Mutating a minibinder against a YceI family protein

The target is a YceI family protein from Chitinophagaceae.

Target sequence: MKKIICSALLISGMVTGTYAQKFFTNKGTTQFYSSTPVEDIKATNKQTSALLNTDDKSLVCVMENTKFIFPKSLMQEHFNENYMESTKYPKSTFTGTYDQKIDASVNGKYNVTVSGKLSIHGVLKSVSMPATIEVKNGQIIGHCVFKVKTKDYNIKIPTLVVAKVAEDIQVTIDFIATKM

Starting binder sequence: SMTEAEARQLKADFEQEFRMEAEADGKVSDGILNAYLTMMEMKAGDYPETVQEFKDFVEEMKRKQAQ

Modelled complex:
Amino acid sequence: MKKIICSALLISGMVTGTYAQKFFTNKGTTQFYSSTPVEDIKATNKQTSALLNTDDKSLVCVMENTKFIFPKSLMQEHFNENYMESTKYPKSTFTGTYDQKIDASVNGKYNVTVSGKLSIHGVLKSVSMPATIEVKNGQIIGHCVFKVKTKDYNIKIPTLVVAKVAEDIQVTIDFIATKM
Amino acid sequence: SMTEAEARQLKADFEQEFRMEAEADGKVSDGILNAYLTMMEMKAGDYPETVQEFKDFVEEMKRKQAQ
Repeated sequence: MKKIICSALLISGMVTGTYAQKFFTNKGTTQFYSSTPVEDIKATNKQTSALLNTDDKSLVCVMENTKFIFPKSLMQEHFNENYMESTKYPKSTFTGTYDQKIDASVNGKYNVTVSGKLSIHGVLKSVSMPATIEVKNGQIIGHCVFKVKTKDYNIKIPTLVVAKVAEDIQVTIDFIATKM
Repeated sequence: SMTEAEARQLKADFEQEFRMEAEADGKVSDGILNAYLTMMEMKAGDYPETVQEFKDFVEEMKRKQAQ
């Protein structure tokens, strides 16, 4: 224990310019929006986990499907039981990287491309999308808006509720991650 | 708060994610494996045996992929 501390202090003292840092939150917000001829659907998950590493530019987001809250409880039940099959596939995840070096010690905004794997309903797809990352007062603020097609993830919509407009789901992810 | 059963399910879900990524790409990068280990530690830290089992799984995966 004491040997590790002494070594880390010596290295840290000479490489204070490195920003190989991990930033984490369990309180990120993921919202999706679907517009149908019958109604507009918004669902919100305020327990999104996000981990960002400024050393290797990795980004991981984890969403528990049962934490998406719908205005109507029956719709939430159908989402988990019929569409996502959340007992079988409890989580949706993104795993990937962003494409700019970020200096977490300096306030600033970065327009990045995030590339990686999006896992929804047990289906893994390669994705690439624009995002913003802001460094503010030692925190990392992430924002991303993208679209998901339900058929790309083998999500079956029952015939009674099928609508072509719902094929494209807009997803918004927002988080404020703090240094670990 | 997370239960022990929920922590074990989280571990199983992450292991399944690794299997899917390895099938798609042939391997899971060490950076991604380390990120998921950190996520497991942050979410399930109250269950150190489950976290240690996941850590052992991650280290074994790194070792096998390095061959």

All structures and effects on binding described here are computed by a prediction model, not measured in a laboratory.

1. Changing phenylalanine 14 to valine and glutamate 17 to arginine, both in the binder's first helix, is predicted to be very harmful. In the starting design, Phe14 rests against the target's Val62, and Glu17 hydrogen-bonds to the target's Ser119. The variant cannot be placed on the target with confidence, so there are no new contacts to interpret. Valine shortens a hydrophobic side chain and arginine reverses a charge, and either could be responsible.

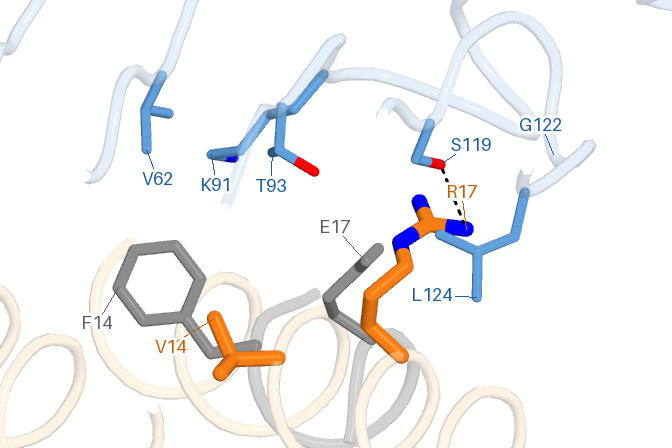
Phenylalanine 14 to valine and glutamate 17 to arginine near target Val62, Thr93 and Ser119, with old side chains in gray, new ones in orange and target residues in blue. Here and below, any dashes link polar atoms that lie close in one sampled model; the text counts only contacts that most of the models share.

2. With phenylalanine 14 to methionine as its only mutation, the variant underperforms the starting design in silico by a wide margin. Again no reliable binding arrangement emerges. Methionine is hydrophobic but flexible, so the contact with the target's Val62, or the binder's own packing, may depend on a rigid, flat ring.

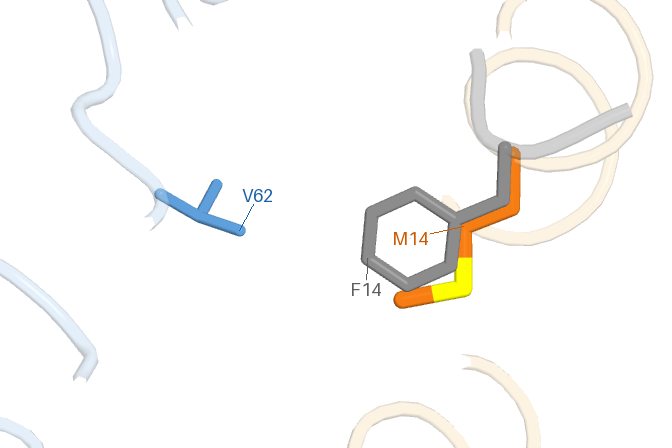
Phenylalanine 14 to methionine, with target Val62.

3. Glutamine 9 to valine, earlier in the first helix, is predicted to be harmful. Gln9 has no consistent contact with the target, and valine only grazes the target's Pro90, so the contacts do not explain the loss. One possibility is that valine, which branches close to the backbone, suits a helix less well than glutamine.

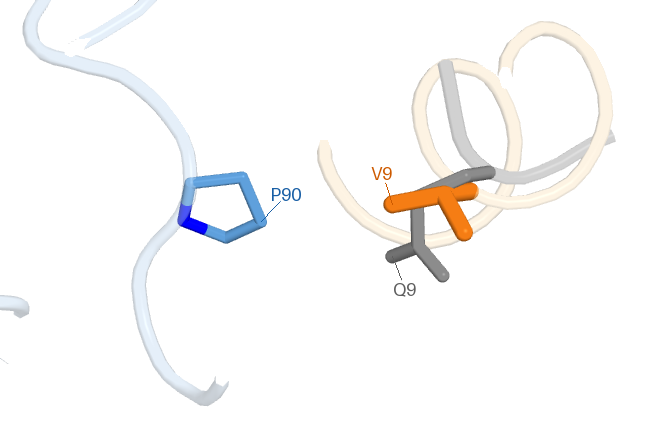
Glutamine 9 to valine, with target Pro90.

4. The variant carrying leucine 10 to valine is predicted to bind more weakly than the starting design. Leu10, in the first helix, lies against the target's Lys91, whose side chain offers a hydrocarbon stretch below its charged tip. Val10 makes no lasting contact with the target, probably because it is too short to reach.

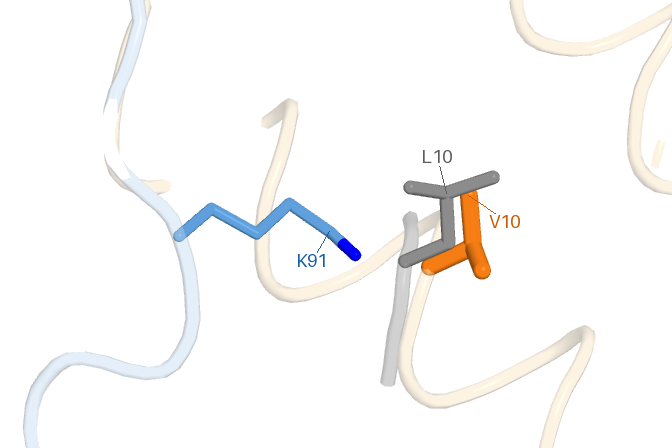
Leucine 10 to valine, with target Lys91.

5. In the binder's second helix, methionine 42 to valine is predicted to be harmless, though it brings no gain. Both side chains pack against the target's Phe24 and Met180, which suggests that a smaller hydrophobic group is enough for this nonpolar patch. The mutation is not kept.

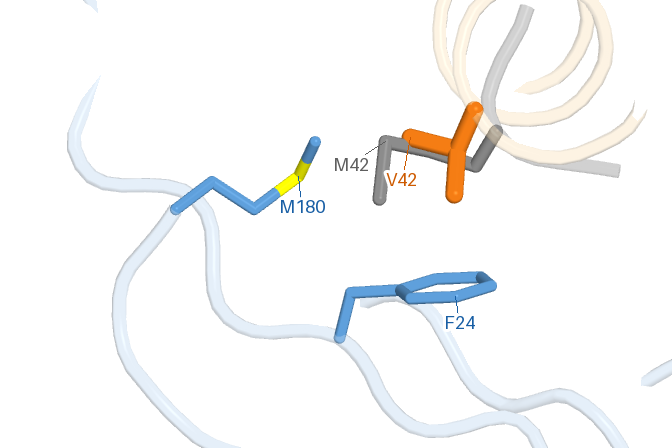
Methionine 42 to valine, with target Phe24 and Met180.

6. Alanine 35 to glycine, also in the second helix, underperforms in silico. Both residues make only marginal contact with the target's Leu51 and Val60, so the contacts say little about why. Glycine removes a methyl group and makes the backbone more flexible, which may loosen a helix that lies along the target.

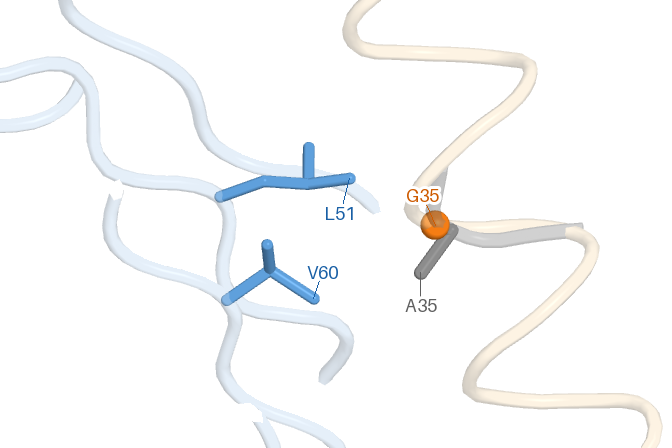
Alanine 35 to glycine, with target Leu51 and Val60.

7. Mutating phenylalanine 14 to tyrosine is predicted to be strongly harmful. The packing of Phe14 on the target's Val62 gives way to a complex too uncertain to interpret. Tyrosine keeps the ring and adds only a hydroxyl, so aromatic character is evidently not sufficient. Together with the methionine result, this suggests a snug, nonpolar site with little tolerance for a different shape or a polar tip.

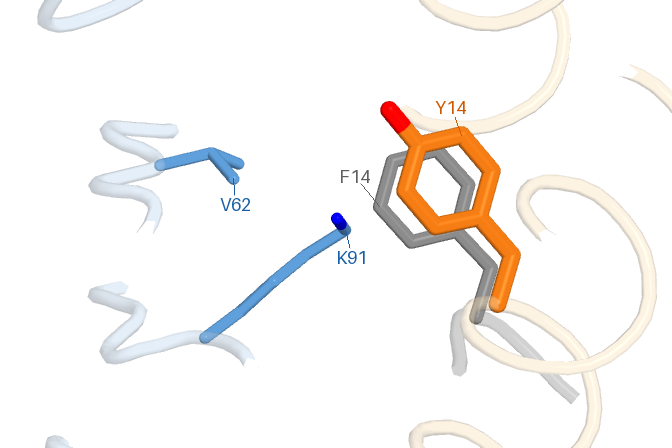
Phenylalanine 14 to tyrosine, with target Val62 and Lys91.

8. Weaker binding is predicted for leucine 10 to methionine. Met10 lies against the target's Lys91 just as Leu10 does, so no missing contact accounts for the result. Since valine also does worse here, leucine may offer the better combination of reach and compact shape. The starting design remains the best design so far.

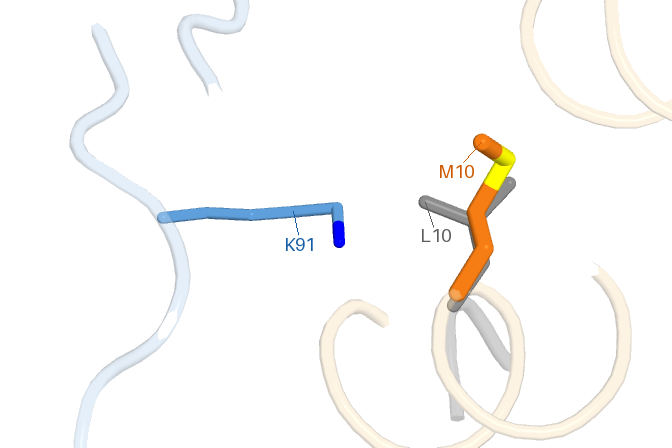
Leucine 10 to methionine, with target Lys91.

9. Lysine 43 to leucine, in the second helix, outperforms the starting design in silico by a large margin. Lys43 hydrogen-bonds to the target's Ser49, whereas Leu43 packs against both Ser49 and the target's Phe24. Elsewhere, the binder's Glu41 gains a hydrogen bond to the target's Tyr19. Covering the Phe24 ring with a compact nonpolar side chain is probably worth more than a hydrogen bond from a flexible lysine. This variant becomes the best design so far.

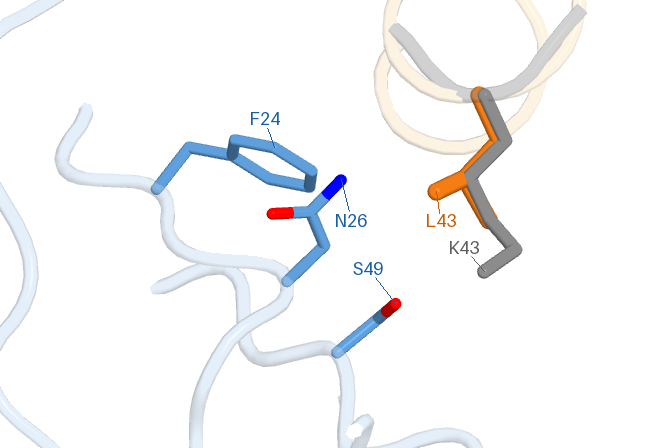
Lysine 43 to leucine, with target Phe24, Asn26 and Ser49.

10. Taking that position from leucine 43 to tyrosine is predicted to be harmful. Tyr43 still packs on the target's Phe24 and Ser49, reaches its Asn26 and restores a hydrogen bond to Ser49, while the binder's Ala35 settles against target Val60. However, the binder's Leu10, Phe14 and Met39 lose their packing on target Lys91, Val62 and Phe24, respectively. The larger ring may shift the binder, buying local contacts at the expense of others. Leu43 stays.

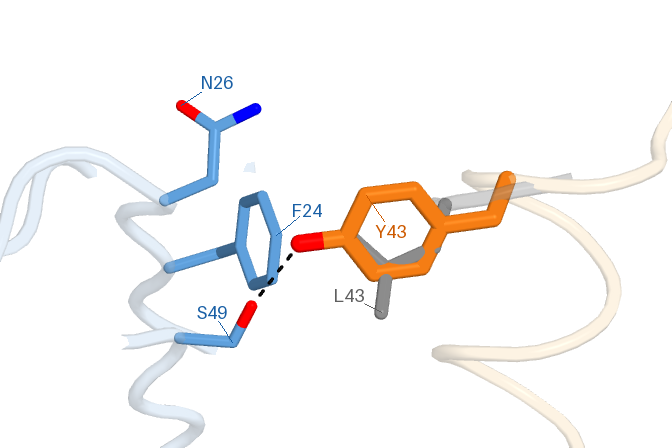
Leucine 43 to tyrosine, with target Phe24, Asn26 and Ser49.

11. The first-helix pair of glutamate 17 to leucine and glutamate 21 to lysine is predicted to be helpful. In the best design so far, Glu17 hydrogen-bonds to the target's Thr93 and Ser119, while Glu21 hydrogen-bonds to its Thr95 and touches its Leu124. Those bonds give way to packing, with Leu17 on Thr93 and Lys21 along target Thr95, Lys117 and Leu124. The binder's Tyr36 gains packing on target Val60 and a hydrogen bond to Thr95, although its Ile32 loses touch with target Gly96. These strands may favor hydrocarbon over carboxylates, which are costly to shield from water. The gain cannot be assigned to either mutation alone, and both are carried forward.

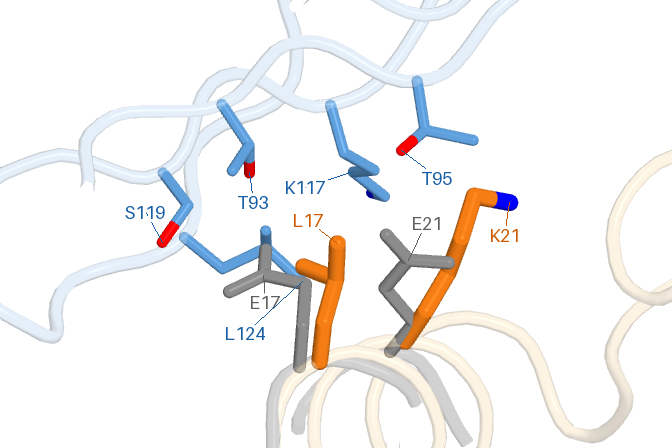
Glutamate 17 to leucine and glutamate 21 to lysine, with target Thr93, Thr95, Lys117, Ser119 and Leu124.

12. Combining aspartate 13 to glutamate with lysine 21 to arginine leaves predicted binding about the same. In the first helix, Glu13 preserves the packing and salt bridge of Asp13 with the target's Lys91 and also reaches its Pro90. Arg21 stays against target Lys117 and hydrogen-bonds to the backbone of target Thr95, but no longer packs on Thr95 or Leu124. The binder's Ile32 regains target Gly96, while its Phe14 loses Val62 and its Tyr36 loses both Val60 and the bond to Thr95. Gains and losses may cancel, and neither mutation is kept.

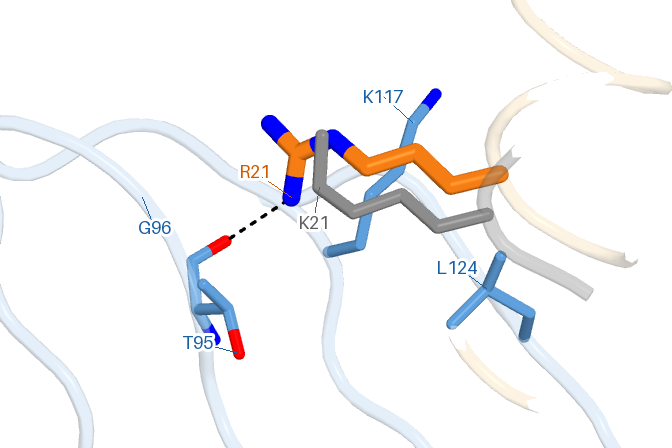
Lysine 21 to arginine, with target Thr95, Gly96, Lys117 and Leu124.

13. A variant with glutamine 9 to isoleucine and methionine 20 to glutamate, both in the first helix, is predicted to bind much more weakly than the best design so far. Gln9 by now packs on the target's Pro90, and Ile9 does too. Glu20 likewise keeps the contact of Met20 with target Leu124, so lost contacts are not the explanation. A charge against a leucine is plausibly unfavorable, but isoleucine branches like the valine that did poorly at position 9, so either mutation could contribute.

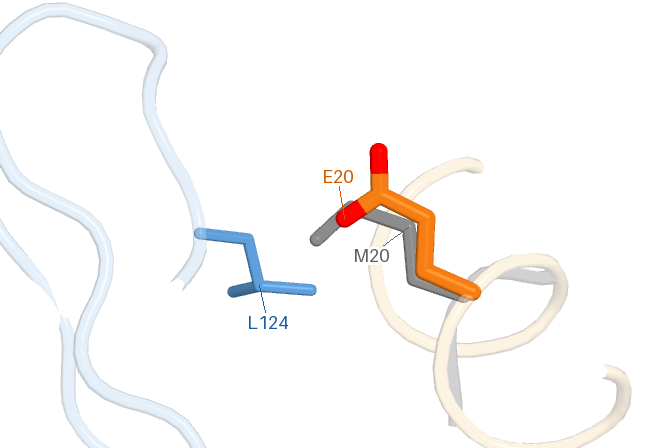
Methionine 20 to glutamate, with target Leu124 and the old binder overlaid on the new pose.

14. Isoleucine 32 to leucine, in the second helix, underperforms badly in silico. Ile32 packs on the target's Thr95, while Leu32 has no stable contact with the target. The effect extends to the first helix, where Phe14, Leu17 and Lys21 lose their packing on target Val62, Thr93 and Thr95, respectively. As the two side chains are isomers, the position of the branch seems to matter, perhaps for seating both helices together.

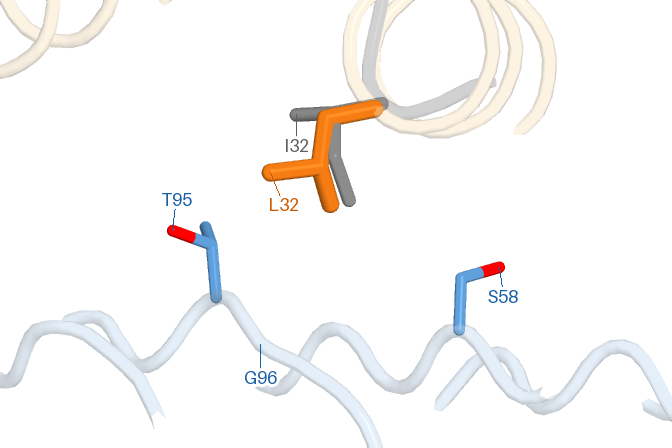
Isoleucine 32 to leucine, with target Ser58, Thr95 and Gly96.

15. Trimming tyrosine 36 to alanine is predicted to be very harmful. From the second helix, Tyr36 packs against the target's Val60 and Thr95 and hydrogen-bonds to Thr95. Ala36 maintains none of this, and the binder is modelled in a different pose. The tyrosine probably helps fix the binder's orientation, though this variant cannot separate the roles of its ring and its hydroxyl.

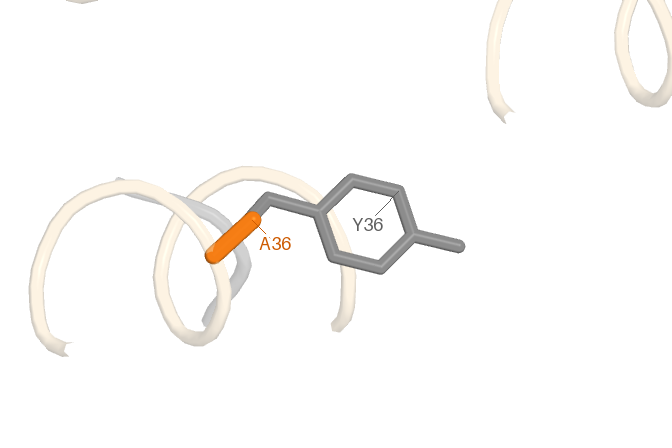
Tyrosine 36 to alanine, with the old binder overlaid on the new pose and no target residue near enough to be drawn.

16. With lysine 21 to leucine, the binder is predicted to bind more tightly than the best design so far. Leu21 packs against the same target residues as Lys21: Thr95, Lys117 and Leu124. Elsewhere, the binder's Asp13 gains contact with target Pro90 and its Ala35 with target Val60, while its Met39 loses Val60. Leucine probably supplies the nonpolar surface that lysine offered without putting a positive charge beside the target's Lys117. The mutation is kept.

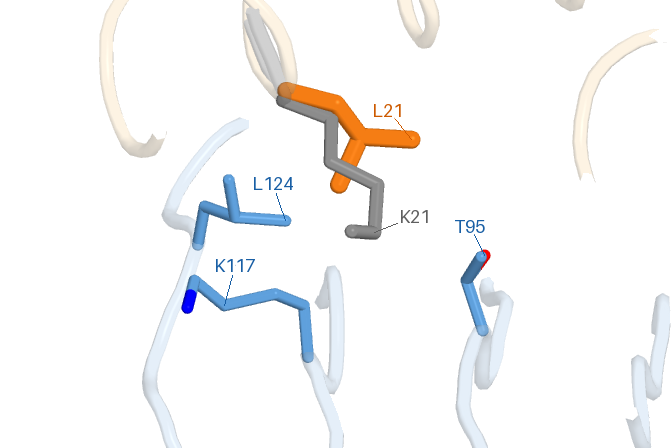
Lysine 21 to leucine, with target Thr95, Lys117 and Leu124.

The best design overall comes from variant 16 and differs from the start by glutamate 17 to leucine, glutamate 21 to leucine and lysine 43 to leucine. It far outperforms the starting design in silico, and its interface is predicted with confidence.

Final binder sequence: SMTEAEARQLKADFEQLFRMLAEADGKVSDGILNAYLTMMEMLAGDYPETVQEFKDFVEEMKRKQAQ

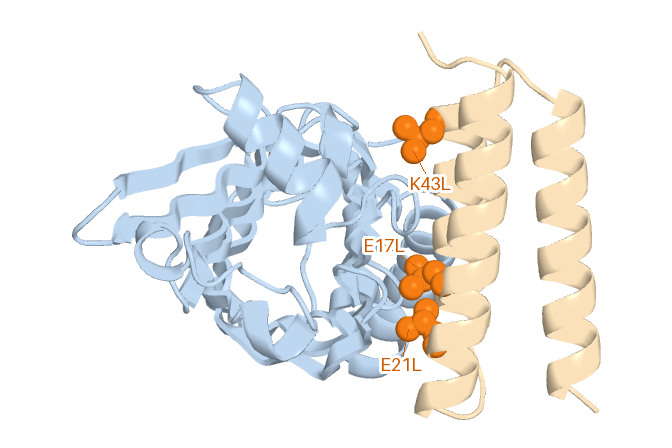
The whole final complex, with the target in pale blue, the binder in pale orange and the side chains that differ from the start as orange spheres.

For this target, the predictions favor two helices that lay closely fitting, mostly nonpolar side chains across its strands. On the binder's first helix, they favor Leu10 against target Lys91, Phe14 against Val62, and Leu21 against Thr95, Lys117 and Leu124. Leu17 on target Thr93 and Met20 on Gly122 and Leu124 fit this pattern, although neither position is tested alone. On the second helix, they favor Ile32 against target Thr95, Tyr36 against Val60 and Thr95, Ala35 beside Val60, and Leu43 on Phe24. Position 42 accepts methionine or valine, and the untested Met39 lies across target Phe24, Ser49, Ala50 and Val62.

Polar contacts remain in the final model: the binder's Asp13 and Asp25 form salt bridges with target Lys91 and Lys117, respectively, and its Tyr36 and Thr38 hydrogen-bond to target Thr95 and Lys22. Their individual value is not established.

The predictions argue most strongly against replacing the binder's Phe14 or Ile32, even with close relatives, and against trimming Tyr36. They also disfavor valine at position 9, valine or methionine at 10, and glycine at 35. At positions 21 and 43, they prefer leucine to lysine, and at 43 also to tyrosine, despite the hydrogen bond that tyrosine adds.